The target is isocitrate dehydrogenase (NADP(+)) from Enterobacteriaceae.

Target sequence: MESKVVVPAEGKKITLQNGKINVPHNPIIPFIEGDGIGVDVTPAMLKVVDAAVEKAYKGERKISWMEIYTGEKSTHVYGQDVWLPAETLDLIRDYRVAIKGH

Starting nanobody, numbered sequentially along the chain: QLQLVESGGGLVQPGGSLRLSCEASGFTASNFENYWYRQAPGKQRELVAFIGRGGSTKYADSVKGRFTISRDNAKNTVYLQMNSLRPEDTAIYYCVTLFEIGFILTVYWGKGTPVTVSS

Folding the sequences together gives this model.
């Protein structure tokens, strides 16, 4: 199955070295839109987080968001019955964390 | 340290049965979503079975009626009972836990246990 995720051109992964988390100034953070009201709530949530990060770091840091898929949206992207693709789980592990909308 | 350790794989004839176990360490398995995935030679990994925090289950169509996921909370162990096995069930089987705390997700995969269904 071909990868369906678009990795942002900007940003760097969060890394773990000797049990210590390194957060770059422009981390790539996966997000899942979620089903139902998540379609509406997730864009607003990302805007709020972006504004908070901009204010907290005076515009010197930002998040590069990367959409990954579960649920109904995943079945439209990957095909019928693929509601939790292994790629999604791999990306959560590899990028250390993901944010899920509703 | 967090660990998922699968066991119970092996060689079995078509029509036979195996019970896979996934023992969790460092966390309580029933607090999270637990999955079995498998990867056949030359194929991508696929979801086989799911058990939720409340005990709800879901299965891939290819295994419905033949496989049963369950959990023994006292042993902190997730099981996959596989009946009526077919050659196409041959794969490495992985236990997976999805950690969801608030809006934050992380995931842990076990190392896998091989299952071969062959005459």
């Amino acid at each position: 199955m071909e990868s369906k995720v678009v990795v942002p051109a900007e940003g760097k992964k969060i890394t773990l070295q000797n049990g210590k988390i390194n957060v770059p100034h422009n981390p790539i953070i996966p997000f899942i839109e979620g089903d139902g009201i998540g379609v509406d709530v997730t864009p607003a949530m990302l805007k709020v987080v972006d504004a908070a990060v901009e204010k907290a770091y005076k515009g010197e840091r930002k998040i590069s968001w990367m959409e990954i898929y579960t649920g109904e949206k995943s079945t439209h992207v990957y095909g019928q019955d693929v509601w939790l693709p292994a790629e999604t789980l791999d990306l959560i592990r590899d990028y250390r964390v993901a944010i899920k909308g509703h | 340290q967090l660990q998922l350790v699968e066991s119970g794989g092996g060689l079995v004839q078509p029509g036979g049965s195996l019970r896979l176990s996934c023992e969790a360490s460092g966390f309580t398995a029933s607090n999270f979503e637990n999955y079995w995935y498998r990867q056949a030679p030359g194929k991508q990994r696929e979801l086989v079975a799911f058990i939720g925090r409340g005990g709800s289950t879901k299965y891939a169509d290819s295994v419905k009626g033949r496989f049963t996921i369950s959990r023994d909370n006292a042993k902190n162990t997730v099981y996959l009972q596989m009946n009526s096995l077919r050659p196409e069930d041959t794969a490495i089987y992985y236990c997976v836990t999805l950690f969801e705390i608030g809006f934050i997700l992380t995931v842990y995969w076990g190392k896998g246990t091989p299952v071969t269904v062959s005459s």

All structures here are computed, and every outcome comes from comparing those predictions rather than from measurement.

What does Y35F/T106R do to the starting design, our first reference? The binder's Tyr35, in CDR1, rests against target Trp83 and Leu84, while its Thr106, in CDR3, touches target Val97.

Result: Predicted affinity is about the same, so the reference stays. Phe35 keeps the contact with target Leu84 but loses Trp83. Arg106 trades packing against target Val97 for a hydrogen bond to the Arg96 backbone, and binder Trp109 gains target Arg93. The gains and losses may cancel.

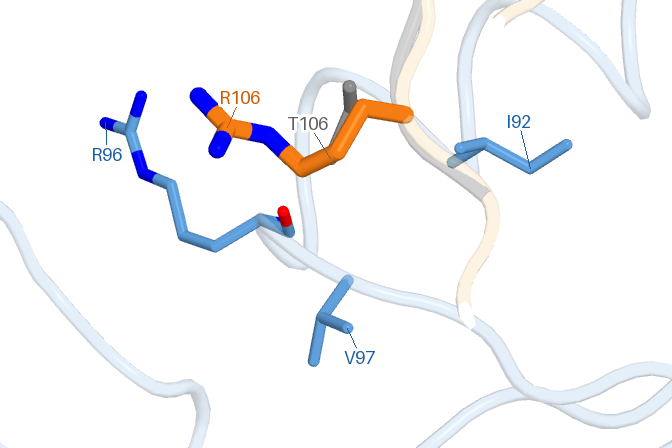
T106R near target Ile92, Arg96 and Val97, with the old side chain gray, the new one orange and target residues blue. Here and below, any dashes link polar atoms that lie close in one sampled model; the text follows the consensus of the predictions, so the two can differ.

How does Y35V/L105M/V107F fare? Besides Tyr35, it replaces two CDR3 residues. Leu105 touches target Ile92, Ala98 and Lys100 and shares a backbone hydrogen bond with Ala98. Val107 sits against Leu89, Ile92 and Arg93 on a target helix.

Result: The design ranks worse, and its placement is too uncertain to read contacts. Phenylalanine may crowd the helix, though either other substitution could contribute.

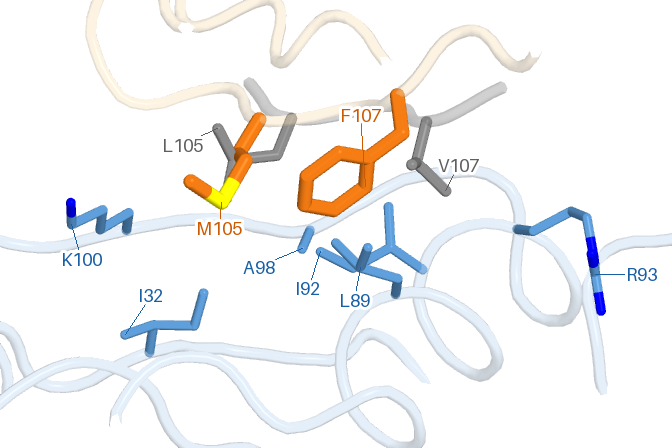
L105M/V107F beside target Leu89, Ile92, Arg93, Ala98 and Lys100.

What happens with I104L/L105I/T106F? These CDR3 neighbours run along a target strand and the loop before it. Ile104 only grazes target Val97, Ala98 and Ile99, Leu105 meets Ile92, Ala98 and Lys100, and Thr106 meets Val97.

Result: Predicted affinity increases, and this design becomes the reference. Leu104 now packs against target Val97 and Ile99. Ile105 loses target Lys100 but keeps Ile92, Ala98 and the backbone bond, while Phe106 covers Val97. Elsewhere, binder Asp61 no longer sits near the like-charged target Asp81, and binder Tyr35 and Val107 lose target Trp83 and Arg93, respectively. A closer hydrophobic fit along the strand is a plausible cause, but no single substitution can be credited.

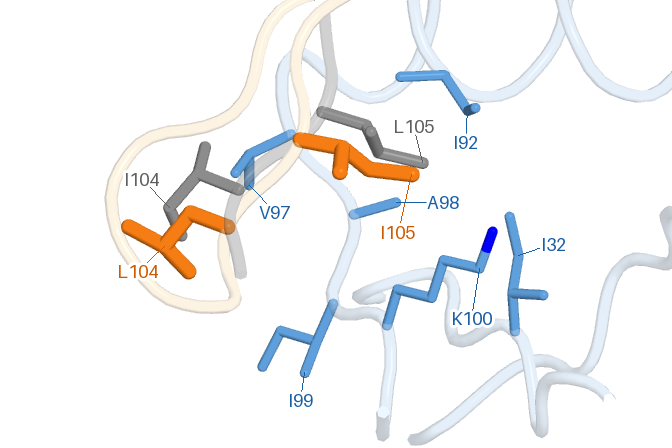
I104L/L105I beside target Ile92, Val97, Ala98, Ile99 and Lys100.

What is the effect of L98V/I105F? In the binder's CDR3, Leu98 just brushes target Leu89, and Ile105 lies against target Ile92 and Ala98.

Result: The modelled interaction gets weaker. Val98 remains marginal, while Phe105 keeps the old contacts and adds target Lys100. Binder Tyr35 also regains target Trp83. The contacts do not explain the decline, a reminder that touching more residues need not mean fitting better.

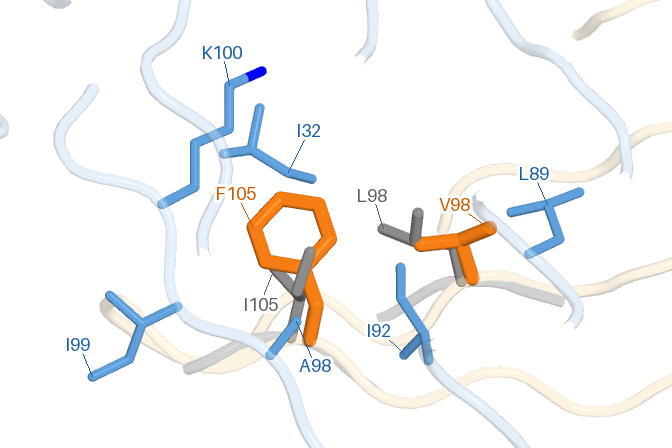
L98V/I105F with target Leu89, Ile92, Ala98 and Lys100.

How does G52S/L104I/I105L compare with the reference? Binder Gly52, in CDR2, has no stable target contact. Leu104 packs against target Val97 and Ile99, and Ile105 against Ile92 and Ala98.

Result: Predicted affinity falls sharply. Ile104 only skims the strand, and Leu105 exchanges target Ile92 for Lys100. Binder Phe106 loses target Val97, although Val107 gains Arg93. Looser strand packing probably matters. Ser52 makes no stable contact either, so any effect it has is likely indirect.

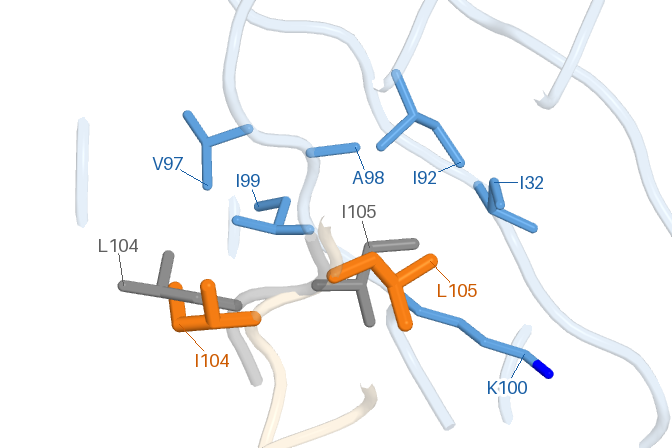
L104I/I105L with target Ile92, Val97, Ala98, Ile99 and Lys100.

What follows from Y35N/L98F/L104F? Binder Tyr35 touches target Leu84, Leu98 hardly reaches target Leu89, and Leu104 lies over target Val97 and Ile99.

Result: This design ranks far worse and has no reliable placement. The two phenylalanines may be too bulky, or the small, polar asparagine may give up useful packing.

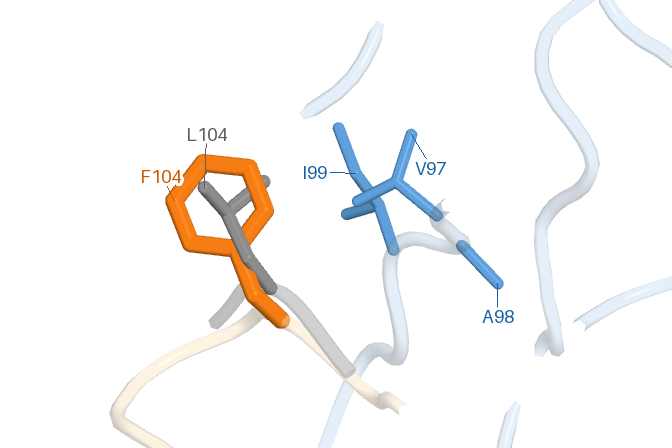
L104F next to target Val97, Ala98 and Ile99.

What about K58M/V107M? Lys58, in the binder's CDR2, lightly brushes target Trp83, and binder Val107 nestles against target Leu89 and Ile92.

Result: The modelled interaction gets much weaker, leaving no trustworthy contacts. The longer methionine may not fit where valine meets the helix, but its effect cannot be separated from that of K58M.

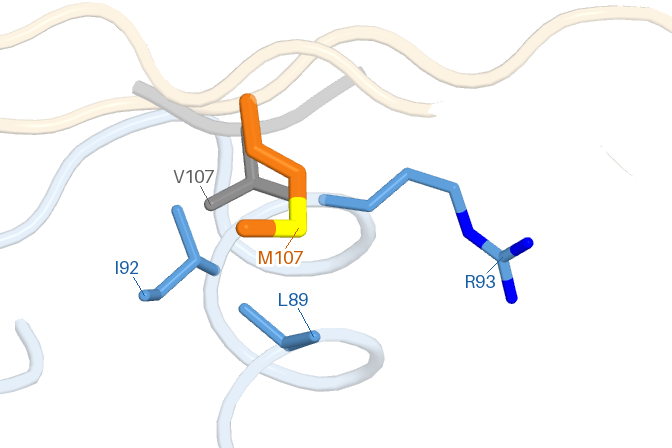
V107M next to target Leu89, Ile92 and Arg93.

Where does Y35R/L98N/L104V rank? Binder Tyr35 and Leu104 rest on hydrophobic target residues, the first on Leu84 and the second on Val97 and Ile99. Binder Leu98 grazes target Leu89.

Result: It ranks far worse, and the binder's position is uncertain. Charged and polar groups probably suit these nonpolar surfaces poorly, and valine may be too short to replace Leu104.

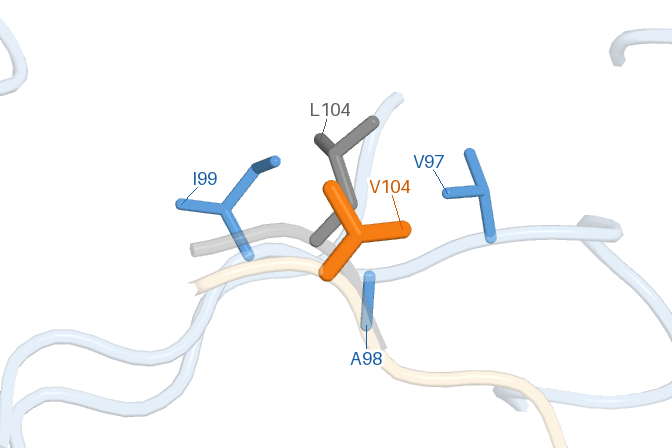
L104V alongside target Val97, Ala98 and Ile99.

What does L104I/I105L/F106N change? In the reference, binder Leu104 contacts target Val97 and Ile99, Ile105 contacts Ile92 and Ala98, and Phe106 covers Val97.

Result: Predicted affinity decreases. Ile104 keeps only target Val97, and Asn106 merely brushes target Ile92 and Arg96. Leu105 adds target Ile32 and Lys100, and binder Tyr35 regains target Trp83, but binder Asp61 again approaches target Asp81. Reduced hydrophobic cover at positions 104 and 106 may outweigh the additions.

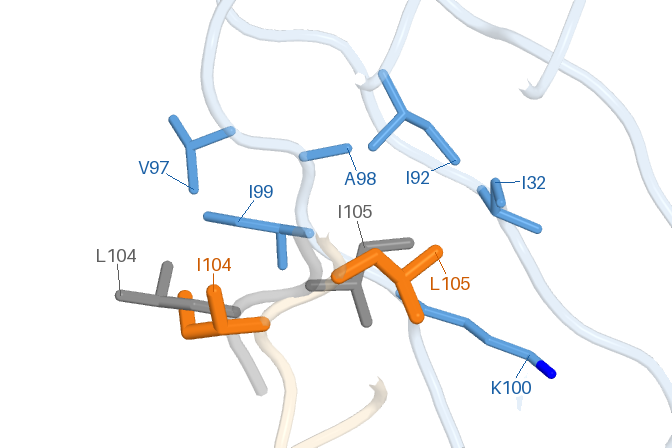
L104I/I105L among target Ile32, Ile92, Val97, Ala98, Ile99 and Lys100.

How does the binder respond to K58E/I105M? Its Lys58 is only just in reach of target Trp83, while its Ile105 packs against target Ile92 and Ala98.

Result: The modelled interaction is essentially unchanged, and the reference is kept. Glu58 has no stable contact. Met105 keeps target Ala98 and the backbone bond, exchanging Ile92 for Ile32 and Lys100. Binder Val107 gains target Arg93, while Leu104 loses Ile99. The tolerated charge reversal suggests that position 58 is permissive, which points to V107M as the likelier problem in K58M/V107M.

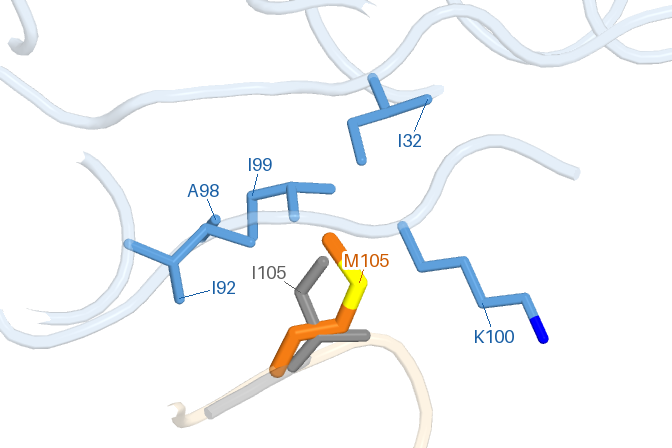
I105M among target Ile32, Ile92, Ala98 and Lys100.

What comes of F103M/F106T/V107P? Phe103, in CDR3, touches target Met45 and Ile99 and forms a backbone hydrogen bond with target Lys100. Binder Phe106 covers target Val97, and Val107 meets Leu89 and Ile92.

Result: There is a large fall in predicted affinity, and no dependable arrangement emerges. Proline restricts the backbone and could distort this extended stretch of CDR3. Removing two aromatic rings may add to the cost.

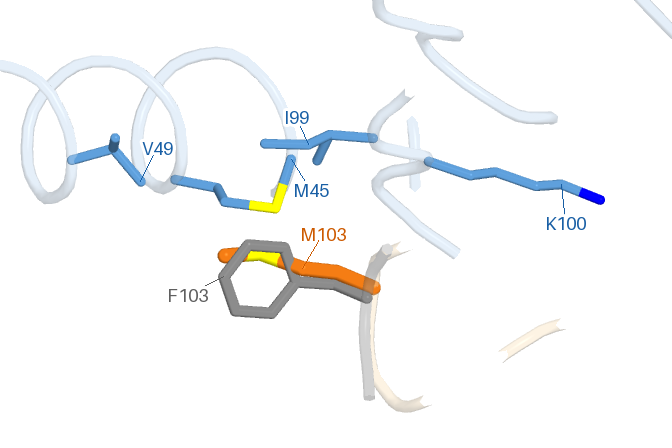
F103M near target Met45, Val49, Ile99 and Lys100.

And F103M/I105L/F106N? The binder's Phe103 lies against target Met45 and Ile99, its Ile105 against Ile92 and Ala98, and its Phe106 against Val97.

Result: The design ranks worse. Met103 retains target Met45 and the backbone bond, but both it and binder Leu104 lose target Ile99, and Asn106 leaves Val97. Binder Asp61 also nears target Asp81. On the other side, Leu105 adds target Ile32 and Lys100, Val107 adds Arg93, and binder Glu100 forms a salt bridge with target Lys100. These gains apparently do not make up for uncovering Val97 and Ile99.

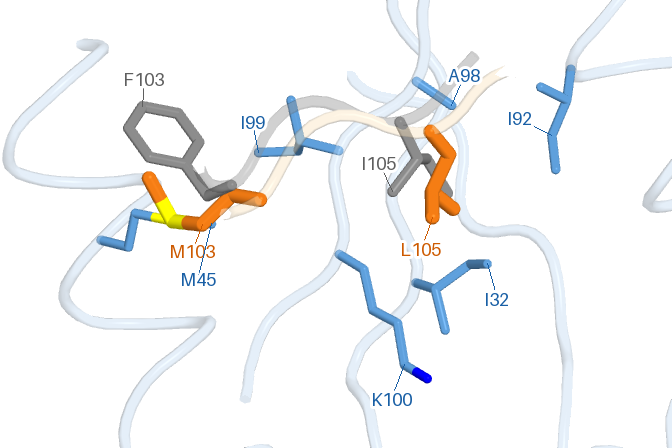
F103M/I105L near target Ile32, Met45, Ile92, Ile99 and Lys100.

What effect does F50W/F103L have? Phe50, in the binder's CDR2, rests on target Trp83, and binder Phe103 on target Met45 and Ile99.

Result: Predicted affinity holds about level, so neither substitution is carried forward. Trp50 has no stable contact, and Leu103 loses target Ile99 while keeping Met45 and the bond to Lys100. Neither phenylalanine appears essential, although opposing effects could be hidden in the pair.

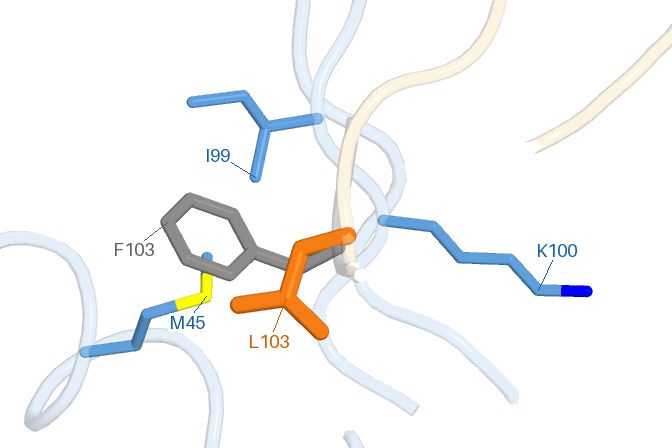
F103L with target Met45, Ile99 and Lys100.

How does F103Y/F106L/V107I perform? Binder Phe103 touches target Met45 and Ile99, Phe106 touches Val97, and Val107 touches Leu89 and Ile92.

Result: Predicted affinity decreases greatly, and the binder cannot be placed with confidence. Each substitution is chemically modest. Even one extra carbon at position 107 may be too much, but the new hydroxyl at 103 or the lost ring at 106 could also be responsible.

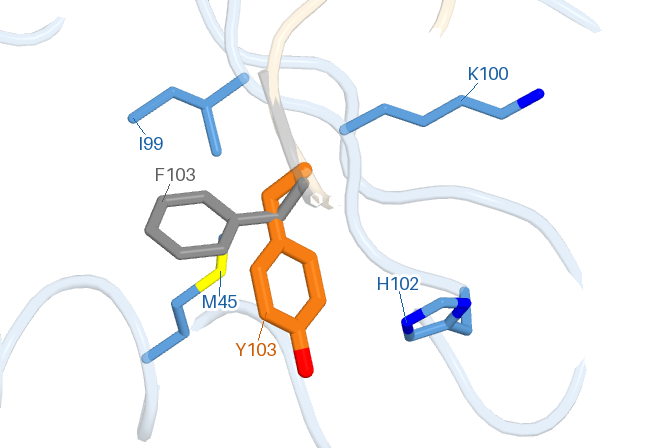
F103Y with target Met45, Ile99, Lys100 and His102.

What happens when I105L/F106T/V107P is made? In the binder, Ile105 meets target Ile92 and Ala98, Phe106 meets Val97, and Val107 meets Leu89 and Ile92.

Result: The design ranks far worse, with no credible placement. Leu105 and Thr106 both make contacts in the starting design, so proline is the leading suspect.

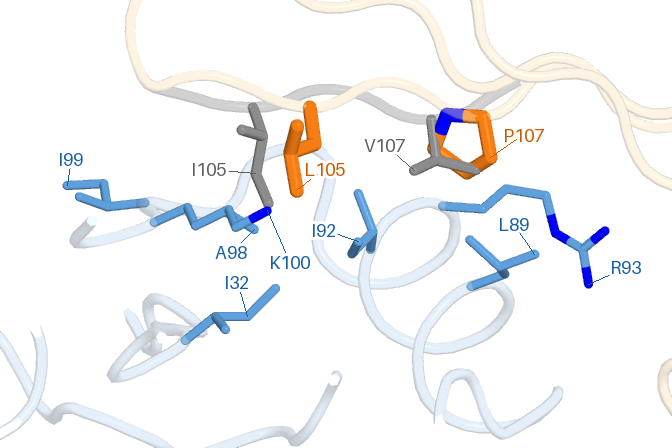
I105L/V107P beside target Leu89, Ile92, Arg93 and Ala98.

How does I105W/V107D turn out? Binder Ile105 and Val107 both touch target Ile92, with the former also on Ala98 and the latter on Leu89.

Result: The modelled interaction becomes far weaker, and its contacts cannot be read reliably. Burying aspartate against a hydrophobic helix face is likely costly, and tryptophan may overfill the neighbouring space.

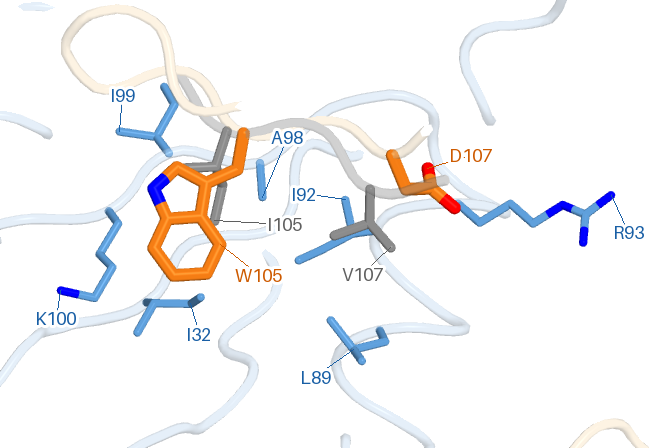
I105W/V107D beside target Leu89, Ile92, Arg93 and Ala98.

What does F50M/E100S do? Binder Phe50 packs against target Trp83, and Glu100, in CDR3, only grazes target His102.

Result: Predicted affinity rises, making this the new reference. Met50 still lies against target Trp83, and Ser100 has no stable contact. The contacts do not explain the gain. Flexible methionine may fit the tryptophan better, or serine may favor the loop's shape.

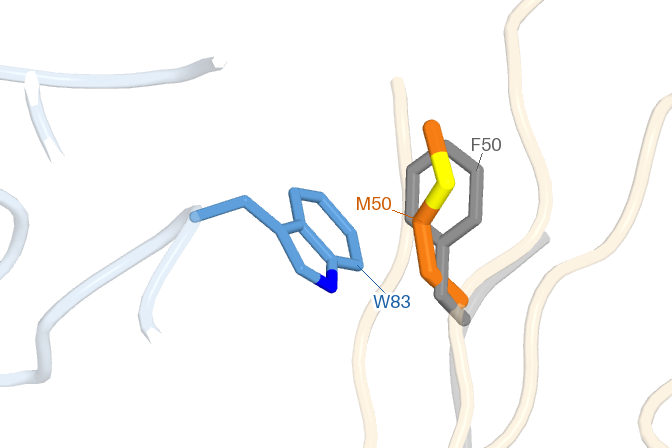
F50M next to target Trp83.

The best design overall carries F50M/E100S/I104L/L105I/T106F. It ranks far better than the start, and its interface is predicted with moderate confidence.

Final sequence: QLQLVESGGGLVQPGGSLRLSCEASGFTASNFENYWYRQAPGKQRELVAMIGRGGSTKYADSVKGRFTISRDNAKNTVYLQMNSLRPEDTAIYYCVTLFSIGFLIFVYWGKGTPVTVSS

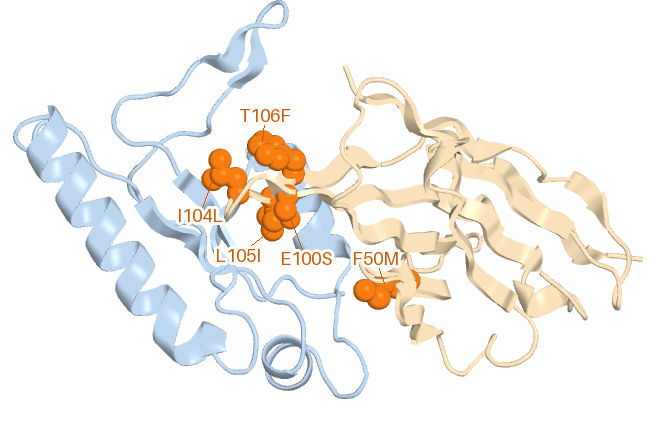
The whole final complex, with the target pale blue, the binder pale orange and side chains that differ from the start as orange spheres.

Against this target, the predictions favor a hydrophobic CDR3 that pairs with the target strand, through backbone bonds from binder 103 to target Lys100 and from binder 105 to target Ala98. The preferred combination puts Leu104 over target Val97 and Ile99, Ile105 against Ile92 and Ala98, and Phe106 on Val97. Position 103 appears to accept phenylalanine or leucine against target Met45, and 105 may also take methionine. Compact Val107 suits target Leu89 and Ile92. Every design that replaces it ranks lower and loses a reliable placement, although none changes it alone.

Outside that stretch, the favored design sets Tyr35, Tyr37 and Trp109 around target Leu89, with Leu47, Met50 and Lys58 on target Trp83, and has a small serine at 100. Binder Tyr37 and Gln44 hydrogen-bond to the backbones of target Leu84 and Met1, respectively, and binder Arg45 forms a salt bridge with target Asp90. These three positions are never varied.

Because the substitutions come in groups, what to avoid is an inference. The predictions disfavor designs with proline, charge or added bulk at 107, large aromatics at 105, asparagine at 106, replacements for Leu104, or a nonaromatic residue at 35.